The target is the ethyl tert-butyl ether degradation protein EthD from Sphingomonadales, or possibly one domain of it. Its site is a mostly helical surface with adjoining loops and strands, where hydrophobic side chains lie among small and acidic residues.

Target sequence: MAKLIVYYPRHEGHKFDRDYYKGTHMDVVNDAWGPHGLTGADVSWPYDDSQPFACLVALNFGSQDEIDAALGSPGTPGVLADVARFTDIEPAIYRTA

The starting design is a 92-residue minibinder with no reliably predicted placement on EthD: MSEEEEKRFFTRLMAKLFPIILELIRRAIEEPDERKFRRFARGFMENAEMFTRYIGMSPEEAEDFLRSMQRIVDEQVRLFEERRRRHRRRNQ

This is the structural model for those sequences.
């Protein structure tokens, strides 16, 4: 089991549309990466405004090879293009073993 | 966000994936199964094409970029063909 953690570091005046993220963006992600072993997404919202991220998601895959296949797949440009629809924060990634 | 800002934002996001894409290329070069390599190569070229559209490359720039990417794929295909020819000669 492997996780791709995607997190959105806050900046002053950032925008983050939570409803879009939970709905439409997750549909885009599942359509693009479901064929490559994505089995779930665990979204975490900050407890309060002192936290460093506006959002953190753990995307669950069966292996690191599946994460690689998903990120290198033809659906990935569409996932990245959709980010501007809900935020101006550049996402960062963290890969767990 | 303006259209120009969105293109730069998208480009920065694609650039973050570059080390991962390079690692996938490295693994594909070492892939012994030609059918798996060809499937990877098709996806790789589709990603490259989508990238040119999302950042709005001119037709000339896109053609040059995609030709360069195709050259990487063609080189690996040529190496598969060379290995098959050498293997056949050894088994005669």

All structures and binding effects here, however plausible, are computed rather than measured. Mutations always refer to the binder, and each candidate is built from and compared with the running best, initially the starting design.

Candidate 1, p.Glu46Val/p.Asn47Asp, is predicted to impair binding. It shifts a negative charge one position along helix 2 and adds a β-branched residue. Neither design docks convincingly, so contacts cannot explain the decline.

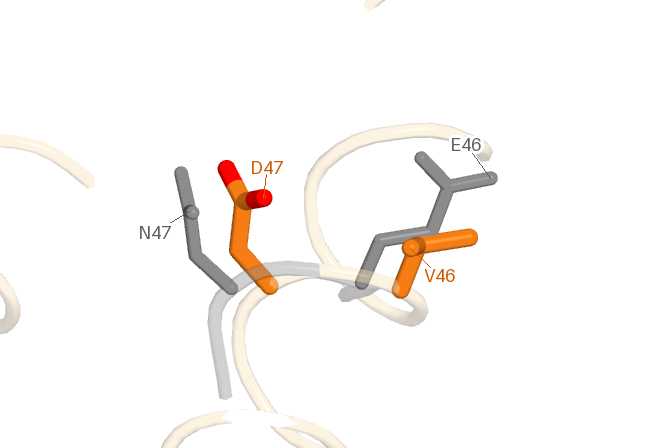
Close-up of p.Glu46Val/p.Asn47Asp with the old binder laid onto the new pose, old side chains gray and new ones orange, while blue marks target residues wherever they are drawn. Only one of the repeated predictions is pictured each time, with dashes for its possible hydrogen bonds; the text counts only contacts that most of the models share.

Candidate 2, p.Arg12Leu/p.Gly43Ser, underperforms in silico. Helix 1 loses a positive charge and helix 2 gains a small hydroxyl, but there is still no dependable interface to interpret.

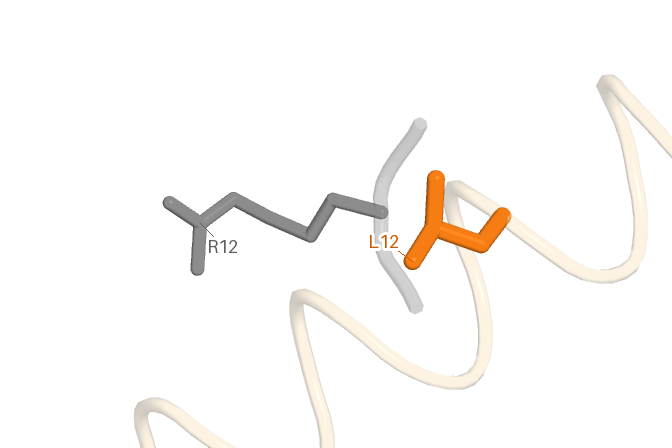
Close-up of p.Arg12Leu, with the old binder laid onto the new pose.

Candidate 3, p.Glu6Asp/p.Phe9Val, is predicted to bind more weakly. Both helix 1 replacements are smaller and generally less favorable in a helix, which may matter, though the placement remains unresolved.

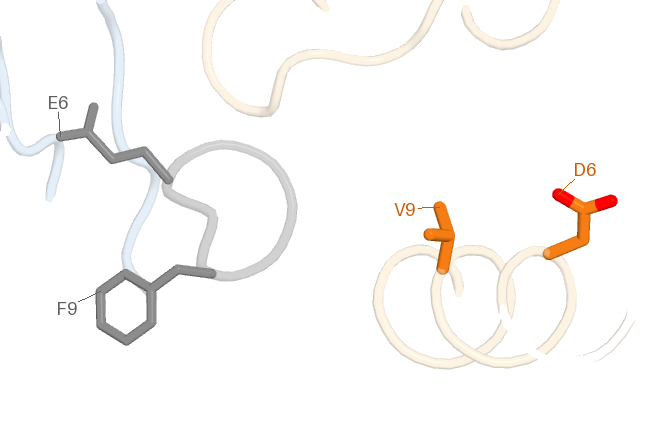
Close-up of p.Glu6Asp/p.Phe9Val, with the old binder overlaid on the new pose.

Candidate 4, p.Arg12Phe/p.Leu17Met, is predicted to impair binding. An aromatic ring replaces a charge on helix 1 and a flexible hydrophobe replaces a branched one, without settling the binder on EthD.

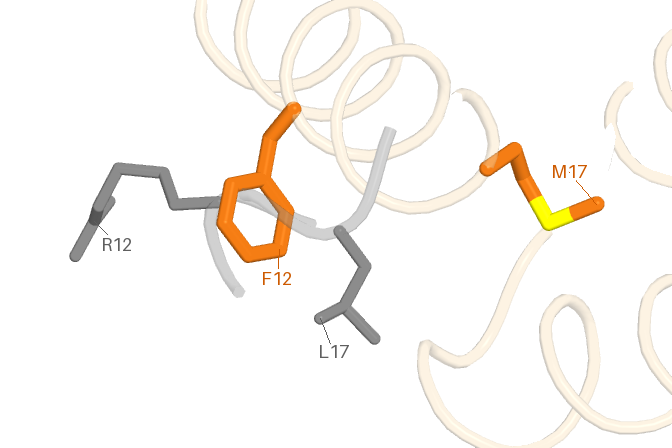
Close-up of p.Arg12Phe/p.Leu17Met, with the old binder superposed on the new pose.

Candidate 5, p.Phe9Tyr/p.Leu13Trp, performs about the same in silico. Extra aromatic bulk on helix 1 leaves the docking uncertain, and the starting design remains the running best.

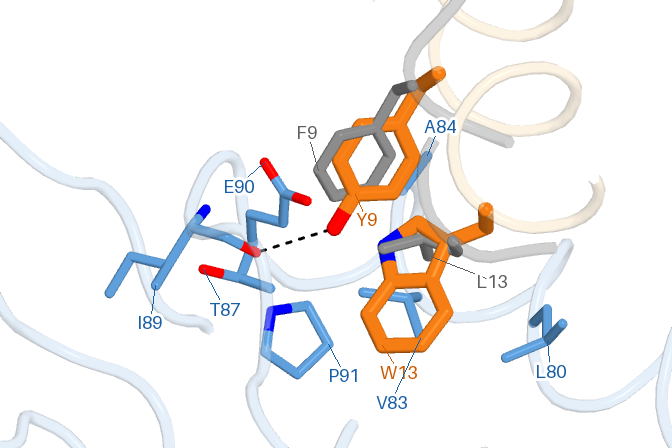
The p.Phe9Tyr/p.Leu13Trp pair near target Leu80, Val83, Ile89 and Pro91.

Candidate 6, p.Leu17Gln/p.Arg39Ile, is predicted to improve binding greatly. A defined interface appears. On helix 1, Gln17 hydrogen-bonds to the backbone of target Leu71 and rests against target Leu80. On helix 2, Ile39 meets target His36 and Ser73. The amide offers a directional bond that leucine cannot make, while isoleucine is easier to bury than a charged arginine. Either could help fix the placement, and both are carried forward.

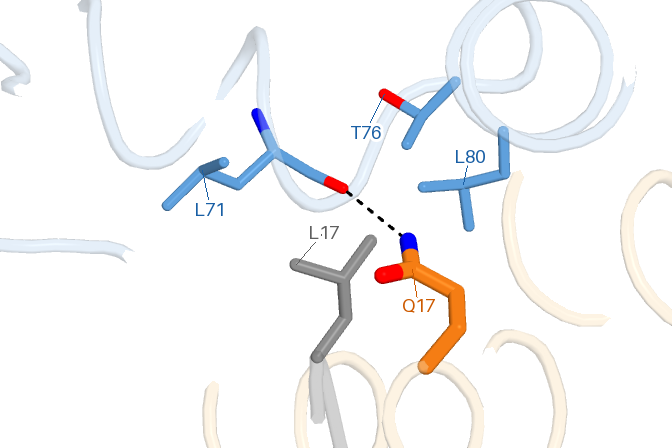
The p.Leu17Gln mutation beside target Leu71, Thr76 and Leu80.

Candidate 7, p.Phe10His/p.Arg12Ile, is predicted to bind far more weakly. In the running best, binder Phe10 covers target Ala81 and binder Arg12 forms a salt bridge with target Glu90. A more polar ring and an uncharged side chain plausibly suit these partners less well, and the defined placement is lost.

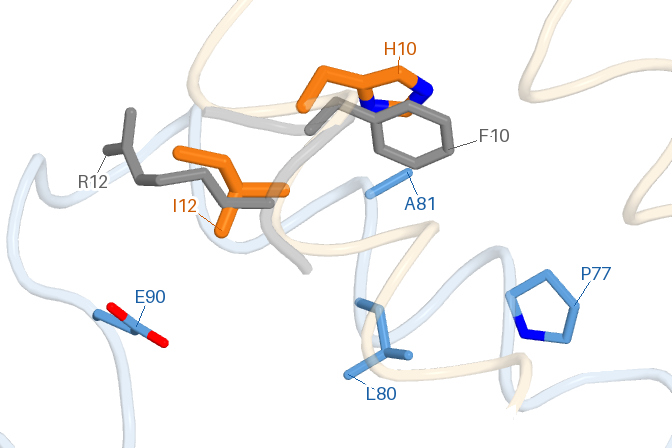
The p.Phe10His/p.Arg12Ile pair with target Pro77, Leu80, Ala81 and Glu90.

Candidate 8, p.Phe9Ile/p.Leu24Ile, underperforms severely in silico. Binder Phe9 had spread across target Val83, Ala84, Asp88, Ile89 and Glu90, while Leu24, farther along helix 1, met target Asp68 and Leu71. Both replacements are hydrophobic, yet the docking becomes unreliable, suggesting that shape matters at one or both positions.

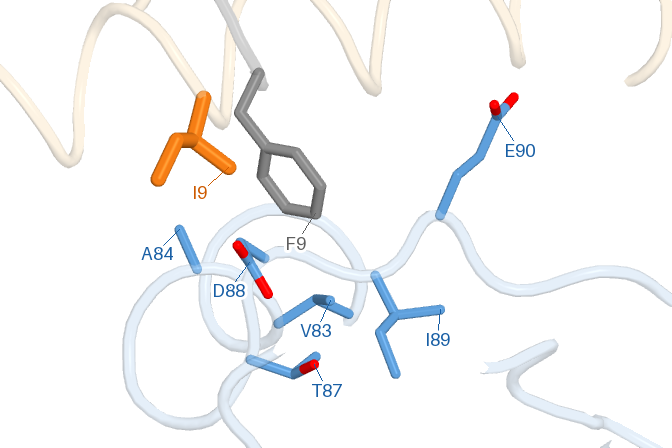
The p.Phe9Ile mutation among target Val83, Ala84, Asp88, Ile89 and Glu90.

Candidate 9, p.Arg12His/p.Ile39Arg, is predicted to impair binding sharply. Histidine is a short, mostly neutral substitute in the salt bridge to target Glu90, and arginine returns a charge to where isoleucine met target His36 and Ser73. No trustworthy placement survives, and either change could be responsible.

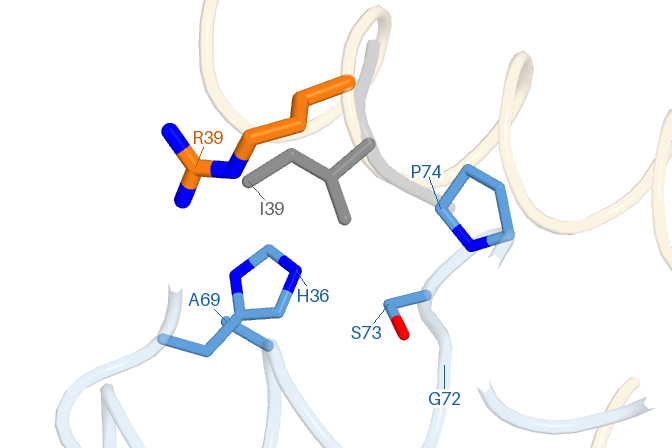
The p.Ile39Arg mutation laid onto the earlier pose, near target His36, Ala69 and Ser73.

Candidate 10, p.Phe10Tyr/p.Asn47Asp, is predicted to bind much more weakly. It adds a hydroxyl to the ring facing target Ala81 and a negative charge beside target Pro77. The binder no longer docks clearly, perhaps because this nonpolar patch cannot compensate such groups for shedding water.

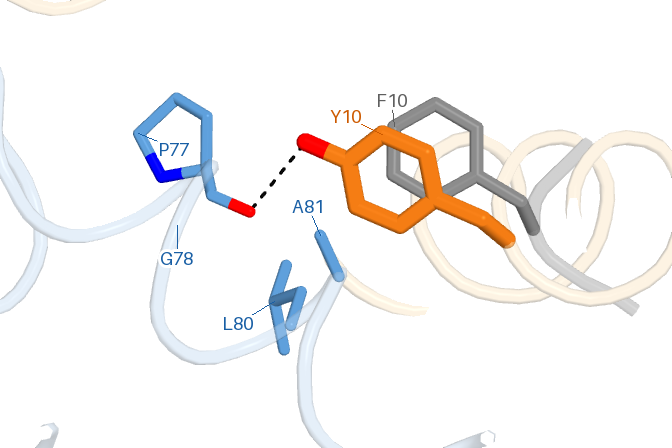
The p.Phe10Tyr mutation near target Pro77, Gly78, Leu80 and Ala81.

Candidate 11, p.Gln17Trp/p.Ile39Met, outperforms the running best in silico. Binder Trp17 keeps the hydrogen bond to the backbone of target Leu71, and its broad ring touches target Trp33, Leu71, Thr76, Leu80 and Ile93. Binder Met39 lies against target Ala69 instead of His36 and Ser73. Binder Phe10, Ile20 and Ile21 gain contacts with target Pro77, Leu71 and Gly72 respectively, while binder Met1, Met14 and Phe40 lose theirs with target Ala84, Leu80 and Ala69. The gain cannot be assigned to either mutation alone, and both are kept.

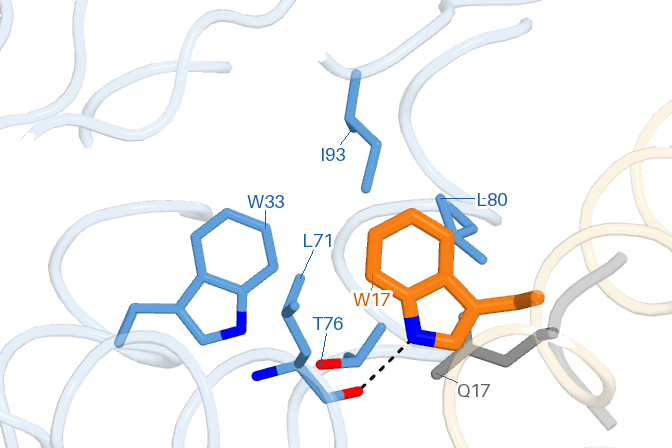
The p.Gln17Trp mutation among target Trp33, Leu71, Thr76, Leu80 and Ile93.

Candidate 12, p.Asn47His/p.Tyr54Ala, is predicted to impair binding greatly. On helix 2, His47 still touches target Pro77 but lacks asparagine's hydrogen bonds to the backbone of target Gly72 and Ser73. Ala54 gives up tyrosine's coverage of target Pro77, Gly78 and Ala81, a patch that probably suits a flat ring. New contacts from binder Met1 and Leu24 apparently do not compensate.

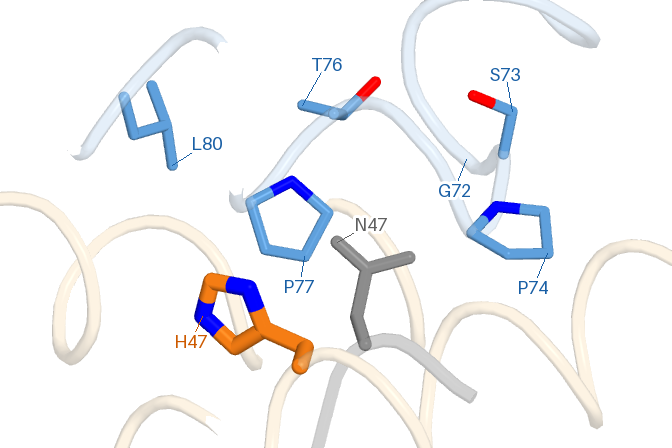
The p.Asn47His mutation beside target Gly72, Ser73 and Pro77.

Candidate 13, p.Arg12Ala/p.Leu13Ala, underperforms in silico. Binder Ala12 only grazes target Glu90, with no salt bridge. Binder Leu13 had reached target Leu80, Val83, Glu90 and Pro91, whereas alanine retains only Leu80. Lost charge pairing and thinner packing may both contribute, although the binder stays docked.

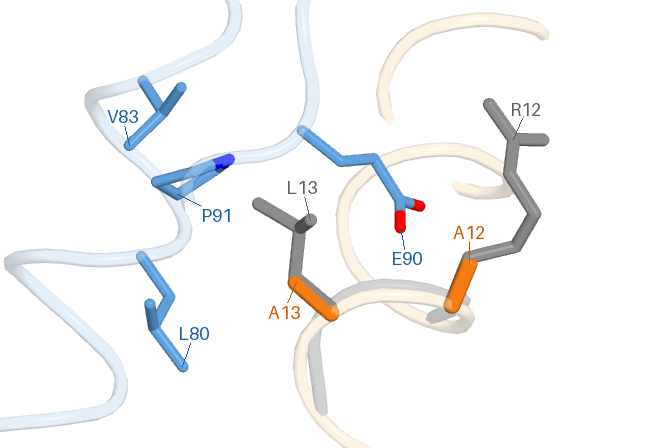
The p.Arg12Ala/p.Leu13Ala pair with target Leu80, Val83, Glu90 and Pro91.

Candidate 14, p.Glu6Arg/p.Leu13Ile, leaves predicted binding essentially unchanged. Binder Arg6 stays against target Ala84 but loses glutamate's salt bridge with target Arg85, while binder Ile13 preserves leucine's partners. That bridge therefore seems dispensable, unless the mutations offset each other. Neither is kept.

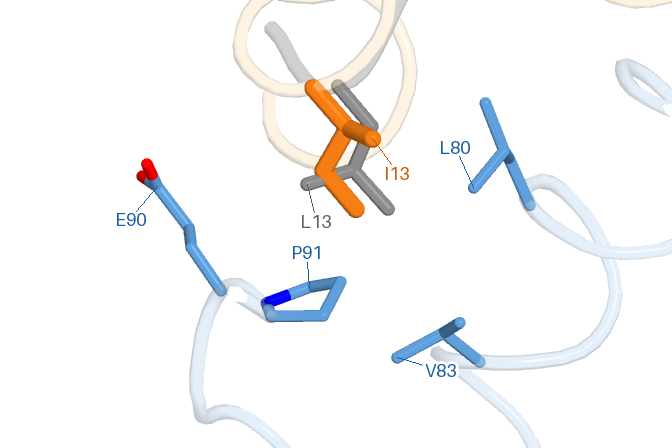
The p.Leu13Ile mutation with target Leu80, Val83, Glu90 and Pro91.

Candidate 15, p.Gly43Met/p.Met50Ile, roughly matches the running best in silico. On helix 2, Met43 reaches target Ala69 and Gly72, where glycine only skimmed the latter. Binder Ile50 adds target Pro74 to the Pro77 contact. However, binder Met39 loses target Ala69 and binder Glu46 loses target Pro74, so the newcomers may simply displace their neighbors. The pair is not carried forward.

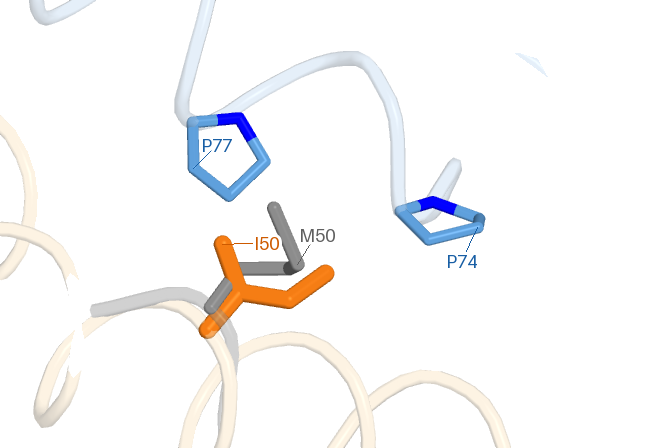
The p.Met50Ile mutation beside target Pro74 and Pro77.

Candidate 16, p.Leu24Val/p.Glu46Pro, is predicted to bind far more weakly. Valine shortens the side chain facing target Asp68, and proline replaces the glutamate facing target Pro74. The placement becomes uncertain. Proline lacks a backbone NH and could distort helix 2, though its effect is not isolated.

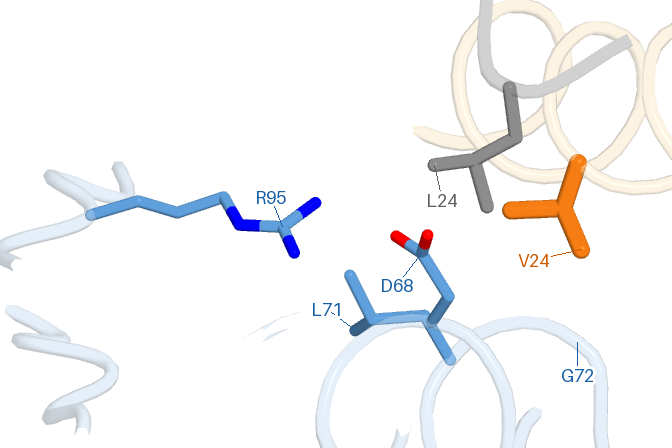
The p.Leu24Val mutation near target Asp68, Leu71, Gly72 and Arg95.

Candidate 17, p.Phe9Lys/p.Tyr54Phe, underperforms by a wide margin in silico. A flexible, charged chain replaces the ring lying against target Val83, Ala84 and the Asp88 to Glu90 loop, while the ring over target Pro77, Gly78 and Ala81 loses its hydroxyl. As in candidate 8, removing binder Phe9 coincides with unreliable docking, but again a second mutation is present.

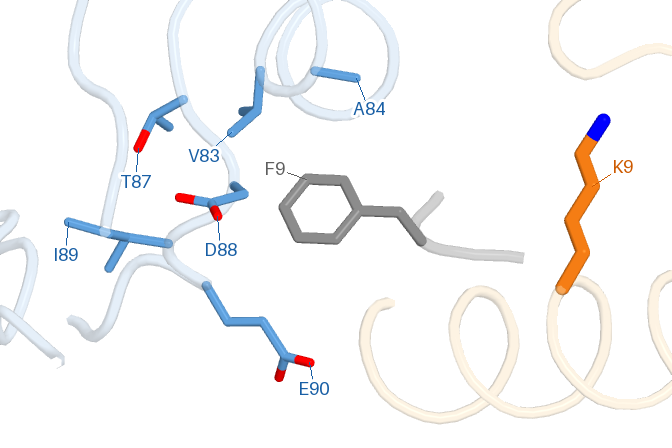
The p.Phe9Lys mutation laid onto the earlier pose, among target Val83, Ala84, Asp88, Ile89 and Glu90.

Candidate 18, p.Phe10Trp/p.Ile21Met, is predicted to impair binding severely. Binder Trp10 keeps target Leu80 and Ala81 but loses Pro77, while binder Met21 still meets target Gly72. Binder Ile20 also leaves target Leu71, and binder Asn47 loses its bond to target Gly72. The larger ring may shift the helices, but these modest changes only partly explain so large a drop.

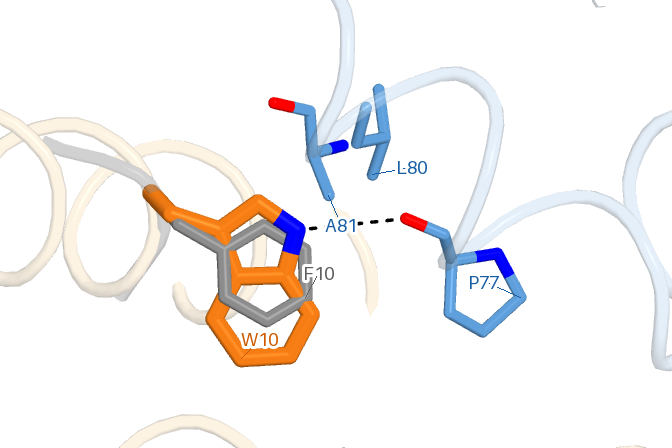
The p.Phe10Trp mutation against target Pro77, Leu80 and Ala81.

Candidate 19, p.Trp17Gln/p.Met50Ile, is predicted to bind more tightly. Binder Gln17 gives up target Trp33 and Ile93, yet keeps target Thr76, Leu80 and the hydrogen bond to the Leu71 backbone. Binder Ile50 spans target Pro74 and Pro77, this time without binder Glu46 losing its contact. Binder Arg12 nestles against target Glu90, while binder Asn47 loses its bond to target Gly72. Since Ile50 brings no net gain alongside Met43 in candidate 15, its value may depend on context, and neither mutation earns sole credit. Both are kept.

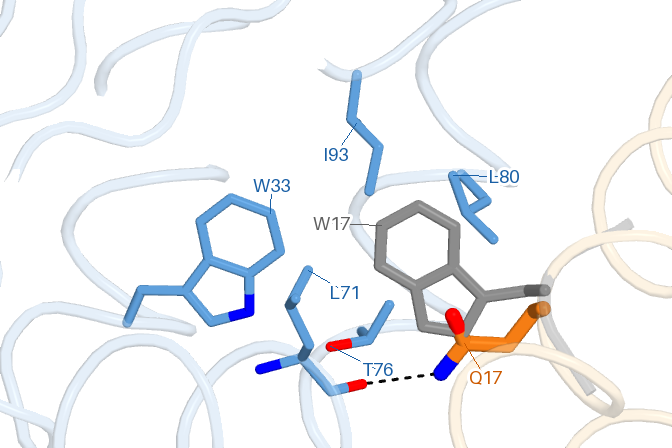
The p.Trp17Gln mutation among target Trp33, Leu71, Thr76, Leu80 and Ile93.

Candidate 19 is the overall best. It differs from the start by p.Leu17Gln/p.Arg39Met/p.Met50Ile, has a confidently modelled interface and is predicted to bind far more tightly than the starting design.

Final sequence: MSEEEEKRFFTRLMAKQFPIILELIRRAIEEPDERKFRMFARGFMENAEIFTRYIGMSPEEAEDFLRSMQRIVDEQVRLFEERRRRHRRRNQ

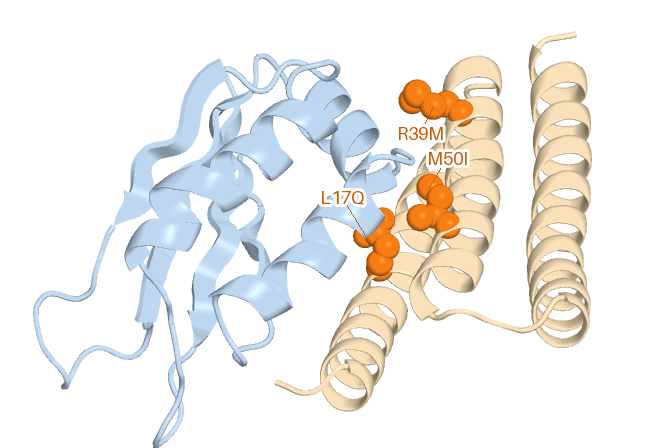
The whole final complex, with the target pale blue, the binder pale orange and side chains that differ from the start as orange spheres.

The predictions favor a binder whose two contacting helices cover the target's Pro77, Leu80 and Ala81 patch and hydrogen-bond to nearby backbone. On helix 1, position 17 appears to want a donor for the backbone of target Leu71. Glutamine and tryptophan both serve, so bulk seems optional. Phenylalanine is favored at binder positions 9 and 10, leucine or isoleucine at 13, and leucine at 24. Positive charges complement the site's acids: binder Arg12 and Lys16 pair with target Glu90, binder Lys36 with target Asp65, and binder Arg27 with target Asp68, although it also sits near the like-charged target Arg95.

On helix 2, the predictions favor an uncharged, hydrophobic methionine or isoleucine at 39, asparagine at 47 for the backbone of target Ser73, a hydrophobe such as isoleucine at 50 against the target prolines, and tyrosine at 54. They disfavor replacing the phenylalanines at 9 and 10, trimming contact residues to alanine, β-branching at 24, arginine at 39, proline at 46, and aspartate or histidine at 47. Because the mutations come in pairs, each single-position preference remains an inference.